# Replacements in a nanobody directed at a response regulatory domain

The target was a response regulatory domain-containing protein from Paracoccaceae, and the sequence used may represent just one domain of it.

Target sequence: MEDAGLGADIGTLIIVENFVEADDLRDAFERFHLGPVVHIRSVEHAQAILAETRHRPQLVVLGVTPDADTAQDLLMEQHLRGARILVLNGPPPEVEPLGIAHLSRPYAEDDLNRAIRQLMS

Starting nanobody (VHH): QVQLQESGGGLVQAGGSLRLSCAASERILNLYGVGWFRQAPGREREFLAQIRTILGTTYYAESVKDRTTISRDNAKNTVYLEMNNLNADDTGIYFCAAVRRPSRDSASAYAYWGQGTQVTVSS

Co-folded model of the target and the binder:
Amino acid sequence: MEDAGLGADIGTLIIVENFVEADDLRDAFERFHLGPVVHIRSVEHAQAILAETRHRPQLVVLGVTPDADTAQDLLMEQHLRGARILVLNGPPPEVEPLGIAHLSRPYAEDDLNRAIRQLMS
Amino acid sequence: QVQLQESGGGLVQAGGSLRLSCAASERILNLYGVGWFRQAPGREREFLAQIRTILGTTYYAESVKDRTTISRDNAKNTVYLEMNNLNADDTGIYFCAAVRRPSRDSASAYAYWGQGTQVTVSS
Repeated sequence: MEDAGLGADIGTLIIVENFVEADDLRDAFERFHLGPVVHIRSVEHAQAILAETRHRPQLVVLGVTPDADTAQDLLMEQHLRGARILVLNGPPPEVEPLGIAHLSRPYAEDDLNRAIRQLMS
Repeated sequence: QVQLQESGGGLVQAGGSLRLSCAASERILNLYGVGWFRQAPGREREFLAQIRTILGTTYYAESVKDRTTISRDNAKNTVYLEMNNLNADDTGIYFCAAVRRPSRDSASAYAYWGQGTQVTVSS
């Protein structure tokens, strides 16, 4: 393994367009031992990859502004399979649901670390 | 199997508002969506609103969208329906329902239903 290849197990799936942000996220998740990290730029591509039954990430990061139904479907399927979810630039809920966290851009490393700790607690 | 229980029904004056609650026996995040339907005497159940659980996206029937709000409280495992400016046509039994697979307004897709709560609008 352990490149961004589609045939490998996935610890964390990052769905963001910006490659620099993706690299920063990868570094953080690897520090928290949440690898292997796979970066995809669109929800549609991520859905295609996850359709294979052996891909069960423990963490999914949604950082694009997709069609809301498509994003909800992907996130619900992964949530029901046990994945934790981080939503970038989503509106924060009044009460943060267990297993889901929100982080607004721009964010600092400390903010990201706090969100990861919340998700993994 | 998830169990749903509605509360908050009763008699409301025309022009008033209703606020209904739906308590779920499990975490609502384990449901794809939670919706509200109503049934007037002699008519079929009518979709009113749905909330998706992960992103909180809401959907409304066109006939009521301008005066209806669906919301949720994950900590209380509860979904709410508010509807304003009530009239006699709003009289009926209001049902909370849940779906575990993608669907929006088709009653036949909802696998879990509450027992319903009566709302009666008087002049």

Numbering is sequential along each chain and follows no antibody scheme. All structures and outcomes described here were computed, and none was checked by experiment.

The site centred on a helical stretch of the target from Asp69 to Leu80, where polar Asp69, Gln72, Asp73 and His79 lay among hydrophobic Leu75 and Met76. Beside it were the strand residues Val87 and Ile100 and a loop carrying Pro97 and Leu98.

In the starting model, the nanobody's CDR2 placed Ile54 and Leu55 against the helix and neighbouring strands, while CDR1 reached from the helix to the loop. Binder Arg52 in CDR2 and Arg104 in CDR3 formed salt bridges with target Asp69. Each trial was compared with its parent, the best design up to that point.

## Trial 1: p.Leu31Val

The replacement p.Leu31Val in CDR1 lowered predicted affinity. Leu31 had only grazed target Met76, yet the valine variant could not be placed on the target reliably. So light a contact hardly explains the loss, although a shorter, β-branched side chain may have changed how the loop sat. The starting design remained the parent.

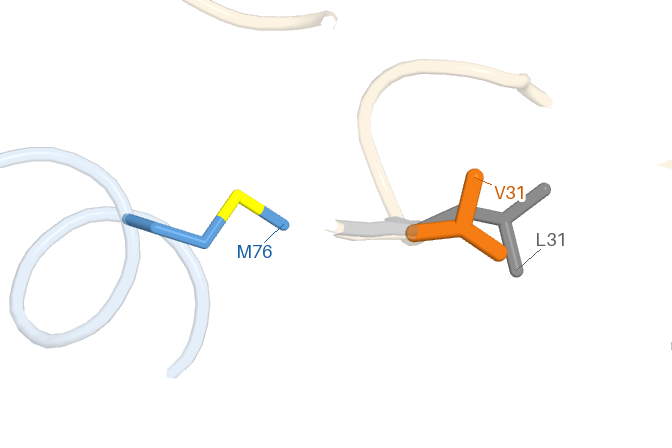
The p.Leu31Val replacement beside target Met76, with the old side chain in gray, the new one in orange and the target in blue. The close-ups each come from a single predicted structure, whose polar contacts are dashed; the discussion ignores those that don't recur across predictions.

## Trial 2: p.Leu29Ser

With p.Leu29Ser, also in CDR1, the design ranked far worse. Leu29 had rested against target His79, Pro97 and Ile100, with a backbone hydrogen bond to His79. The variant had no dependable binding geometry and was dropped. In this parent, serine may have been too small to support that end of the interface.

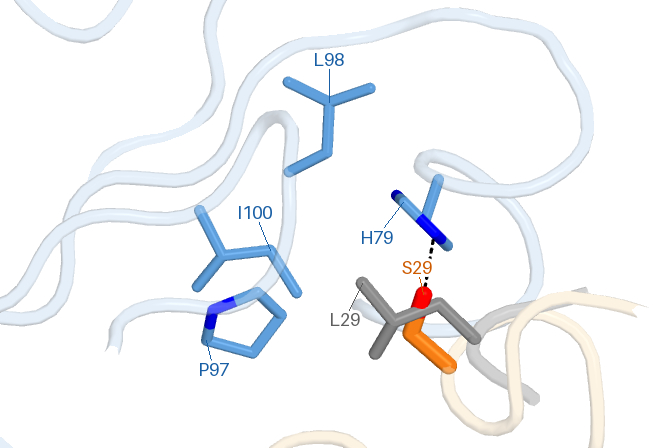
The p.Leu29Ser replacement with target His79, Pro97, Leu98 and Ile100.

## Trial 3: p.Leu29Glu

Predicted affinity was essentially unchanged by p.Leu29Glu, and the parent was kept. Glutamate still met target Pro97, though it lacked leucine's contacts with His79 and Ile100. Its methylene groups could plausibly stand in for part of a leucine, which suggested that side-chain length mattered more than strict hydrophobicity in this background.

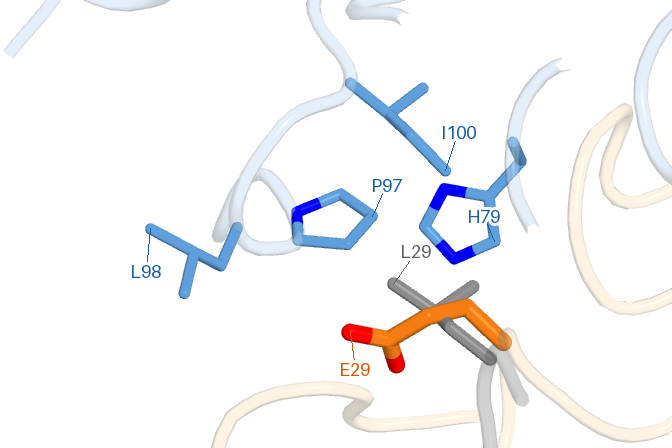
The p.Leu29Glu replacement near target His79, Pro97, Leu98 and Ile100.

## Trial 4: p.Ile54Thr

In CDR2, p.Ile54Thr made the nanobody much less likely to bind, by the model. Ile54 had nestled among target Gln72, Leu75, Met76, His79 and Ile100, with a backbone hydrogen bond to Gln72. No convincing complex emerged with threonine, which keeps the β-branch but is smaller and bears a hydroxyl, probably a poor trade in such apolar surroundings. Isoleucine stayed.

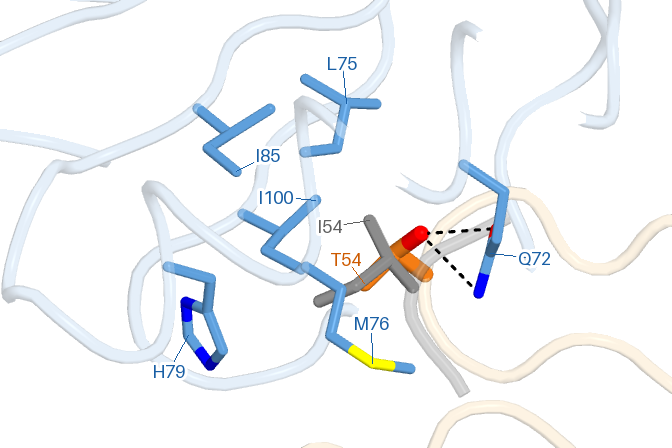
The p.Ile54Thr replacement among target Gln72, Leu75, Met76, His79, Ile85 and Ile100.

## Trial 5: p.Arg27Asn

The CDR1 replacement p.Arg27Asn was predicted to diminish binding and was not kept. Arg27 had donated a hydrogen bond to the backbone of target Leu98. Asparagine may have been too short to reach that loop, but the variant's placement was too uncertain to show this.

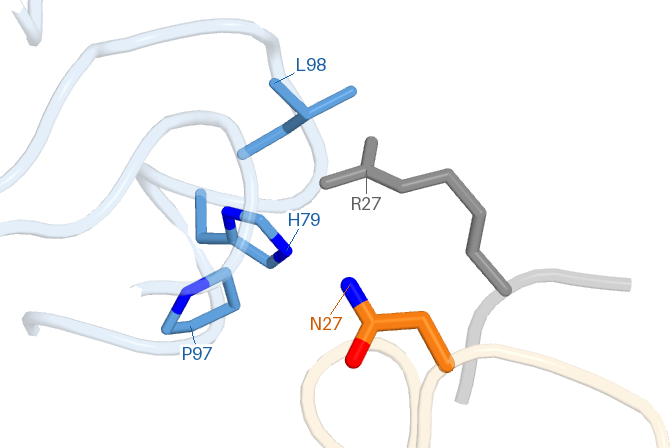
The p.Arg27Asn replacement with target His79, Pro97 and Leu98.

## Trial 6: p.Tyr32Phe, p.Arg52Leu and p.Pro102Asn

Made together, p.Tyr32Phe in CDR1, p.Arg52Leu in CDR2 and p.Pro102Asn in CDR3 raised predicted affinity. Lacking the tyrosine hydroxyl, Phe32 lost the hydrogen bond to target Asp73, but it stayed against Gln72 and Asp73, reached Asp69 and gained a backbone hydrogen bond to Gln72. Leu52 gave up the salt bridge to target Asp69 and lay against Ala68 as well as Gln72. Asn102 touched target Asp69, whereas proline had only brushed Asp73.

The surrounding contacts shifted too. Binder Thr53 gained a hydrogen bond to target Gln72, Ile54 a backbone hydrogen bond to target His102, and Leu55 a contact with target Ala68. In CDR1, Arg27 lost its hydrogen bond to target Leu98, and Leu29 came away from target His79 and Pro97. CDR2 seemed to have settled more closely at some cost to CDR1, though this trial could not apportion the credit. All three replacements passed into the new parent.

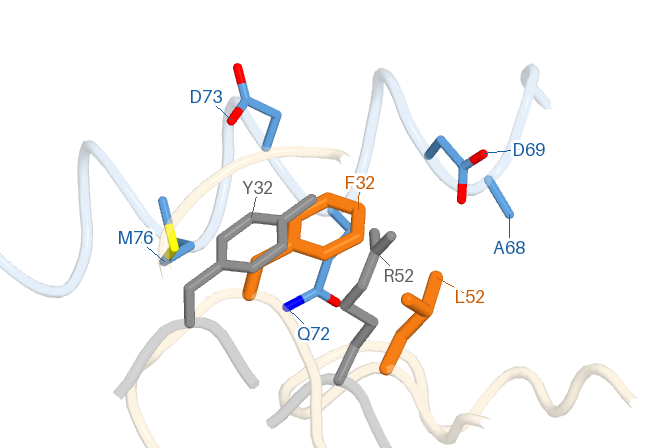
The p.Tyr32Phe and p.Arg52Leu replacements with target Ala68, Asp69, Gln72, Asp73 and Met76.

## Trial 7: p.Leu52Phe

Predicted affinity fell sharply with p.Leu52Phe. Leucine had fitted against target Ala68 and Gln72, a helical turn apart, while the phenylalanine variant found no well-defined position on the target. Both residues are hydrophobic, so the bulk and rigidity of the ring were the likelier problem. Leu52 was retained.

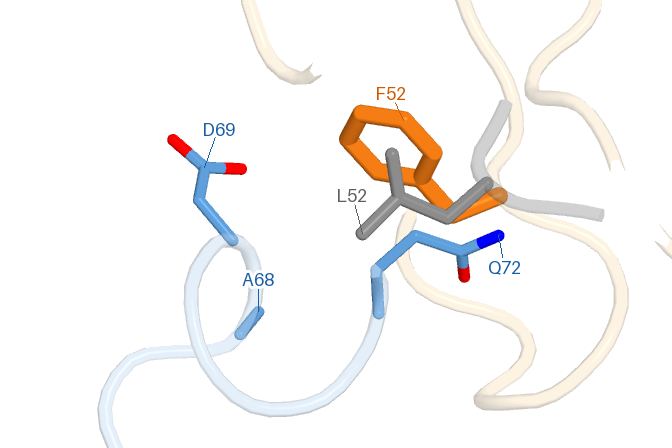
The p.Leu52Phe replacement beside target Ala68, Asp69 and Gln72.

## Trial 8: p.Leu31Asn

The p.Leu31Asn variant ranked far below the parent and was discarded. Leu31 had made only glancing contact with target Gln72 and Met76, but once again the complex became uncertain without it. Since both valine and asparagine did poorly, leucine may have been supporting CDR1 from within the nanobody, a role that target contacts would not reveal.

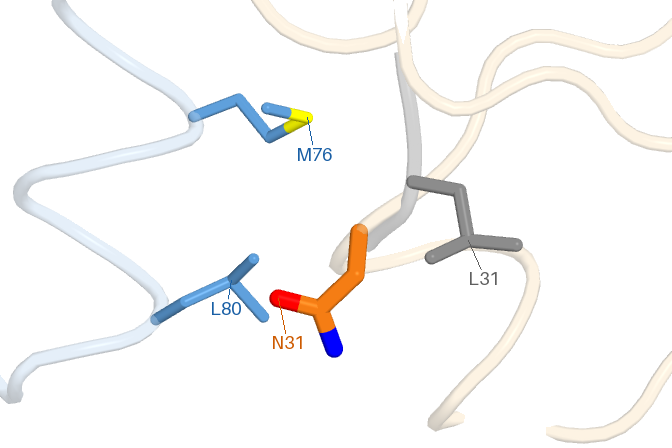
The p.Leu31Asn variant laid onto the parent's pose, with target Met76 and Leu80.

## Trial 9: p.Ile54Gln

A large drop in predicted binding followed p.Ile54Gln. In the parent, Ile54 contacted target Gln72, Leu75, Met76 and Ile100 and made backbone hydrogen bonds to Gln72 and His102. The variant gave no trustworthy complex and was set aside. Glutamine has ample length, but burying its amide among those apolar side chains would probably carry a desolvation cost.

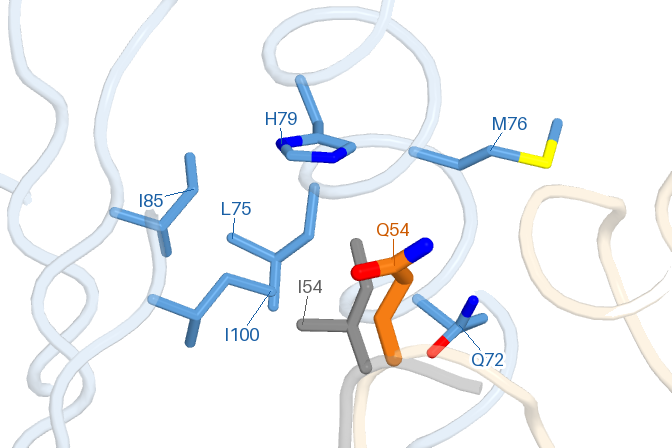
The p.Ile54Gln replacement among target Gln72, Leu75, Met76, His79, Ile85 and Ile100.

## Trial 10: p.Leu29Ser

Made in the current parent, p.Leu29Ser was predicted to boost binding. Leu29 by then had no persistent contact with the target. Serine sat against target Pro97, and its binder neighbour Asn30 gained a hydrogen bond to target His79. This design became the parent.

The same replacement had been very damaging in trial 2. Presumably the rearrangement in trial 6 had relieved leucine of its packing role, leaving a small residue free to let CDR1 settle against the target. A result in one background was thus a poor guide to the next.

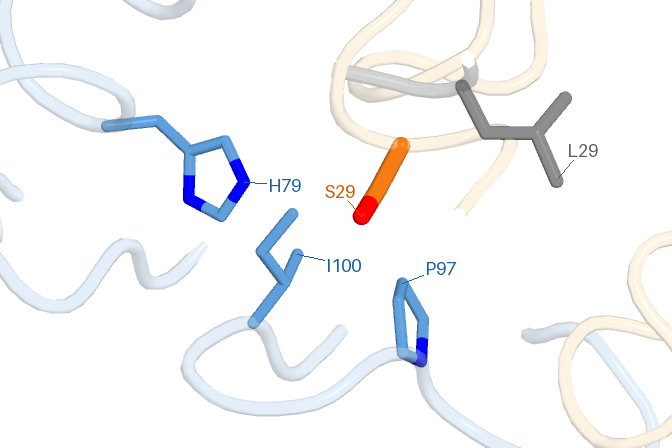
The p.Leu29Ser replacement with target His79, Pro97 and Ile100.

## Trial 11: p.Leu55Ser, p.Gly56Asn and p.Arg101Asn

Combining p.Leu55Ser and p.Gly56Asn in CDR2 with p.Arg101Asn in CDR3 left the design far less likely to bind, by the model. Leu55 had covered target Ala68, Ala71, Gln72, Leu75 and Val87. Binder Gly56 had no lasting contact, and Arg101 only skimmed target Asp73.

The variant could not be positioned with any certainty, and the parent stood. Loss of leucine's hydrophobic surface was the obvious suspect, but replacing a flexible glycine or removing the arginine could also have contributed.

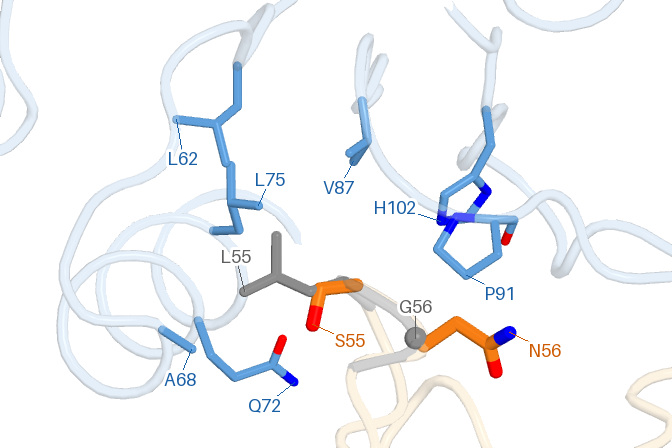
The p.Leu55Ser and p.Gly56Asn replacements laid onto the parent's pose, with target residues including Ala68, Gln72, Leu75, Val87 and His102.

## Trial 12: p.Ile54Phe

With p.Ile54Phe, predicted affinity fell steeply. Isoleucine had occupied the space bounded by target Gln72, Leu75, Met76, His79 and Ile100, and no reliable arrangement was found for the aromatic variant. Taken with threonine and glutamine, this suggested a pocket that selected for shape as well as hydrophobicity. Ile54 was kept.

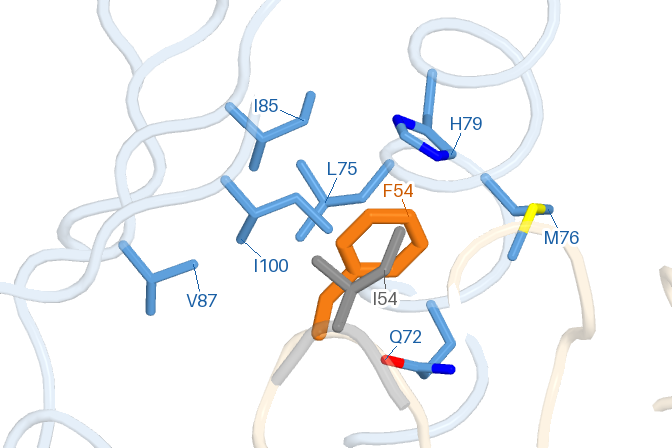
The p.Ile54Phe replacement among target Gln72, Leu75, Met76, His79, Ile85, Val87 and Ile100.

## Trial 13: p.Ser29Phe

The design carrying p.Ser29Phe ranked worse, so serine stayed. Phenylalanine lost the contact with target Pro97 and found no stable alternative. Target His79 also lost its hydrogen bond to binder Asn30 and its contact with binder Ile54. This fitted the idea that, after trial 6, bulk at position 29 hindered the seating of nearby residues.

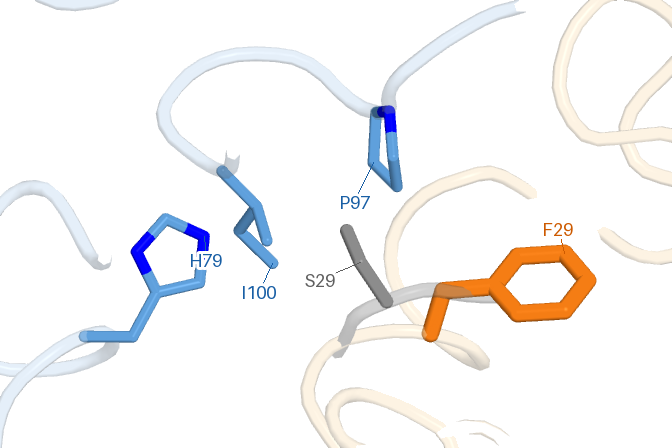
The p.Ser29Phe replacement near target His79, Pro97 and Ile100.

## Trial 14: p.Arg27Lys, p.Asn30Asp and p.Leu55Ile

Together, p.Arg27Lys, p.Asn30Asp and p.Leu55Ile were predicted to diminish binding greatly, and none was carried forward. Lys27 lost arginine's contact with target Leu98. Asp30 preserved the hydrogen bond to target His79 and the contact with Leu80, while adding a negative charge. Ile55 kept its contact and backbone hydrogen bond with target Gln72 but no longer reached Ala68, Ala71, Leu75 or Val87.

The largest visible change was therefore at position 55, where moving the branch nearer the backbone apparently withdrew the side chain from its hydrophobic patch. Its share of the loss could not be separated from those of the CDR1 replacements.

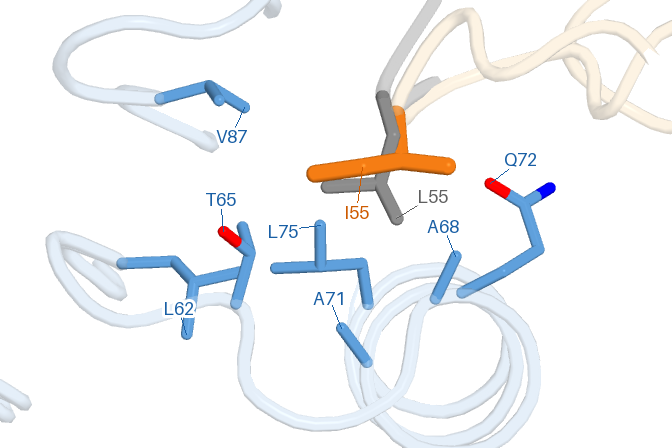
The p.Leu55Ile replacement with target residues including Ala68, Ala71, Gln72, Leu75 and Val87.

## Trial 15: p.Leu52Arg

Restoring the starting residue through p.Leu52Arg lowered predicted affinity. Arginine recovered the salt bridge to target Asp69 and still touched Gln72, but left Ala68. Binder Phe32 picked up target Met76. Meanwhile, target Gln72 lost its hydrogen bond to binder Thr53, along with its backbone hydrogen bond and packing with binder Ile54.

This reversal isolated one replacement from trial 6 and supported keeping Leu52 in this background. Close seating of CDR2 around target Gln72 was apparently worth more than the salt bridge.

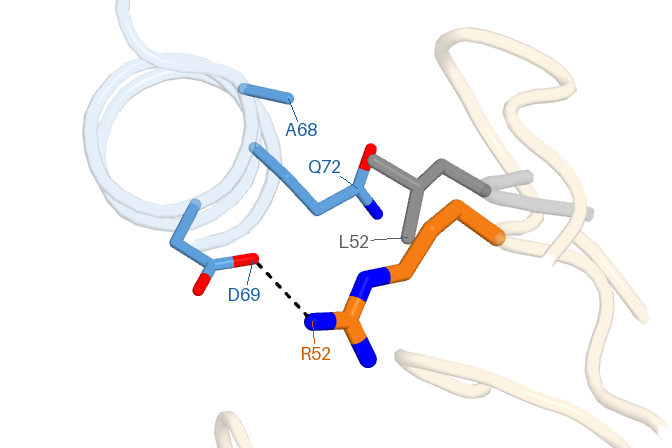
The p.Leu52Arg replacement beside target Ala68, Asp69 and Gln72.

## Trial 16: p.Ser106Asp

In CDR3, p.Ser106Asp ranked better than the parent and was adopted. Neither serine nor aspartate made a sustained contact with the target, so the contacts did not explain the gain. An indirect effect on the conformation of CDR3 was possible, but remained conjecture.

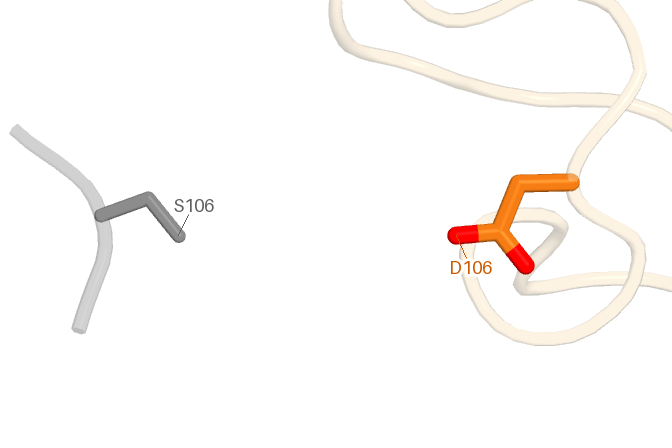
The p.Ser106Asp replacement, with the old binder laid onto the new pose and no target residue near enough to be drawn.

## The final design and what the target favored

The design from trial 16 was the best overall. It carried p.Leu29Ser, p.Tyr32Phe, p.Arg52Leu, p.Pro102Asn and p.Ser106Asp, ranked far better than the start, and had a confidently predicted interface.

Final nanobody: QVQLQESGGGLVQAGGSLRLSCAASERISNLFGVGWFRQAPGREREFLAQILTILGTTYYAESVKDRTTISRDNAKNTVYLEMNNLNADDTGIYFCAAVRRNSRDDASAYAYWGQGTQVTVSS

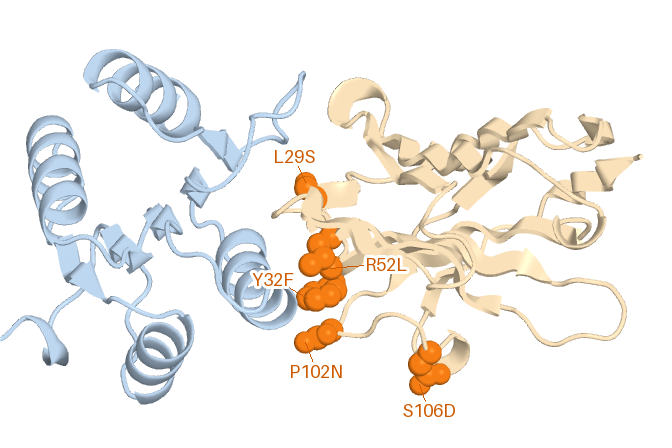
The whole final complex, with the target in pale blue, the binder in pale orange and the side chains that differ from the start as orange spheres.

The predictions favored an aliphatic CDR2 fitted closely against the target helix. Binder Ile54 lay among target Leu75, Met76, His79 and Ile100, binder Leu55 covered target Ala68, Ala71, Leu75 and Val87, and binder Leu52 sat beside target Ala68. Target Gln72 was the polar centre, hydrogen bonded to binder Thr53 and through backbone bonds to Phe32, Ile54 and Leu55.

At the edges, the favored binder had Arg27 against target Leu98, a small Ser29 against target Pro97, and Asn30 hydrogen bonded to target His79. Framework Asn74 and Ala75 met the target loop around Val95, while CDR3 Asn102 and the positively charged Arg104 engaged target Asp69, although none of these framework or CDR3 contacts was tested alone. Leu31 and Asp106 were preferred despite little or no target contact.

The predictions argued against polar or aromatic residues at binder position 54, phenylalanine or arginine at 52, valine or asparagine at 31, and asparagine at 27. They also advised caution with Leu55, though it was only ever changed alongside other residues. Position 29 depended on context: leucine or glutamate served in the starting interface, but once the contacts had shifted, the model preferred serine to a large hydrophobic side chain.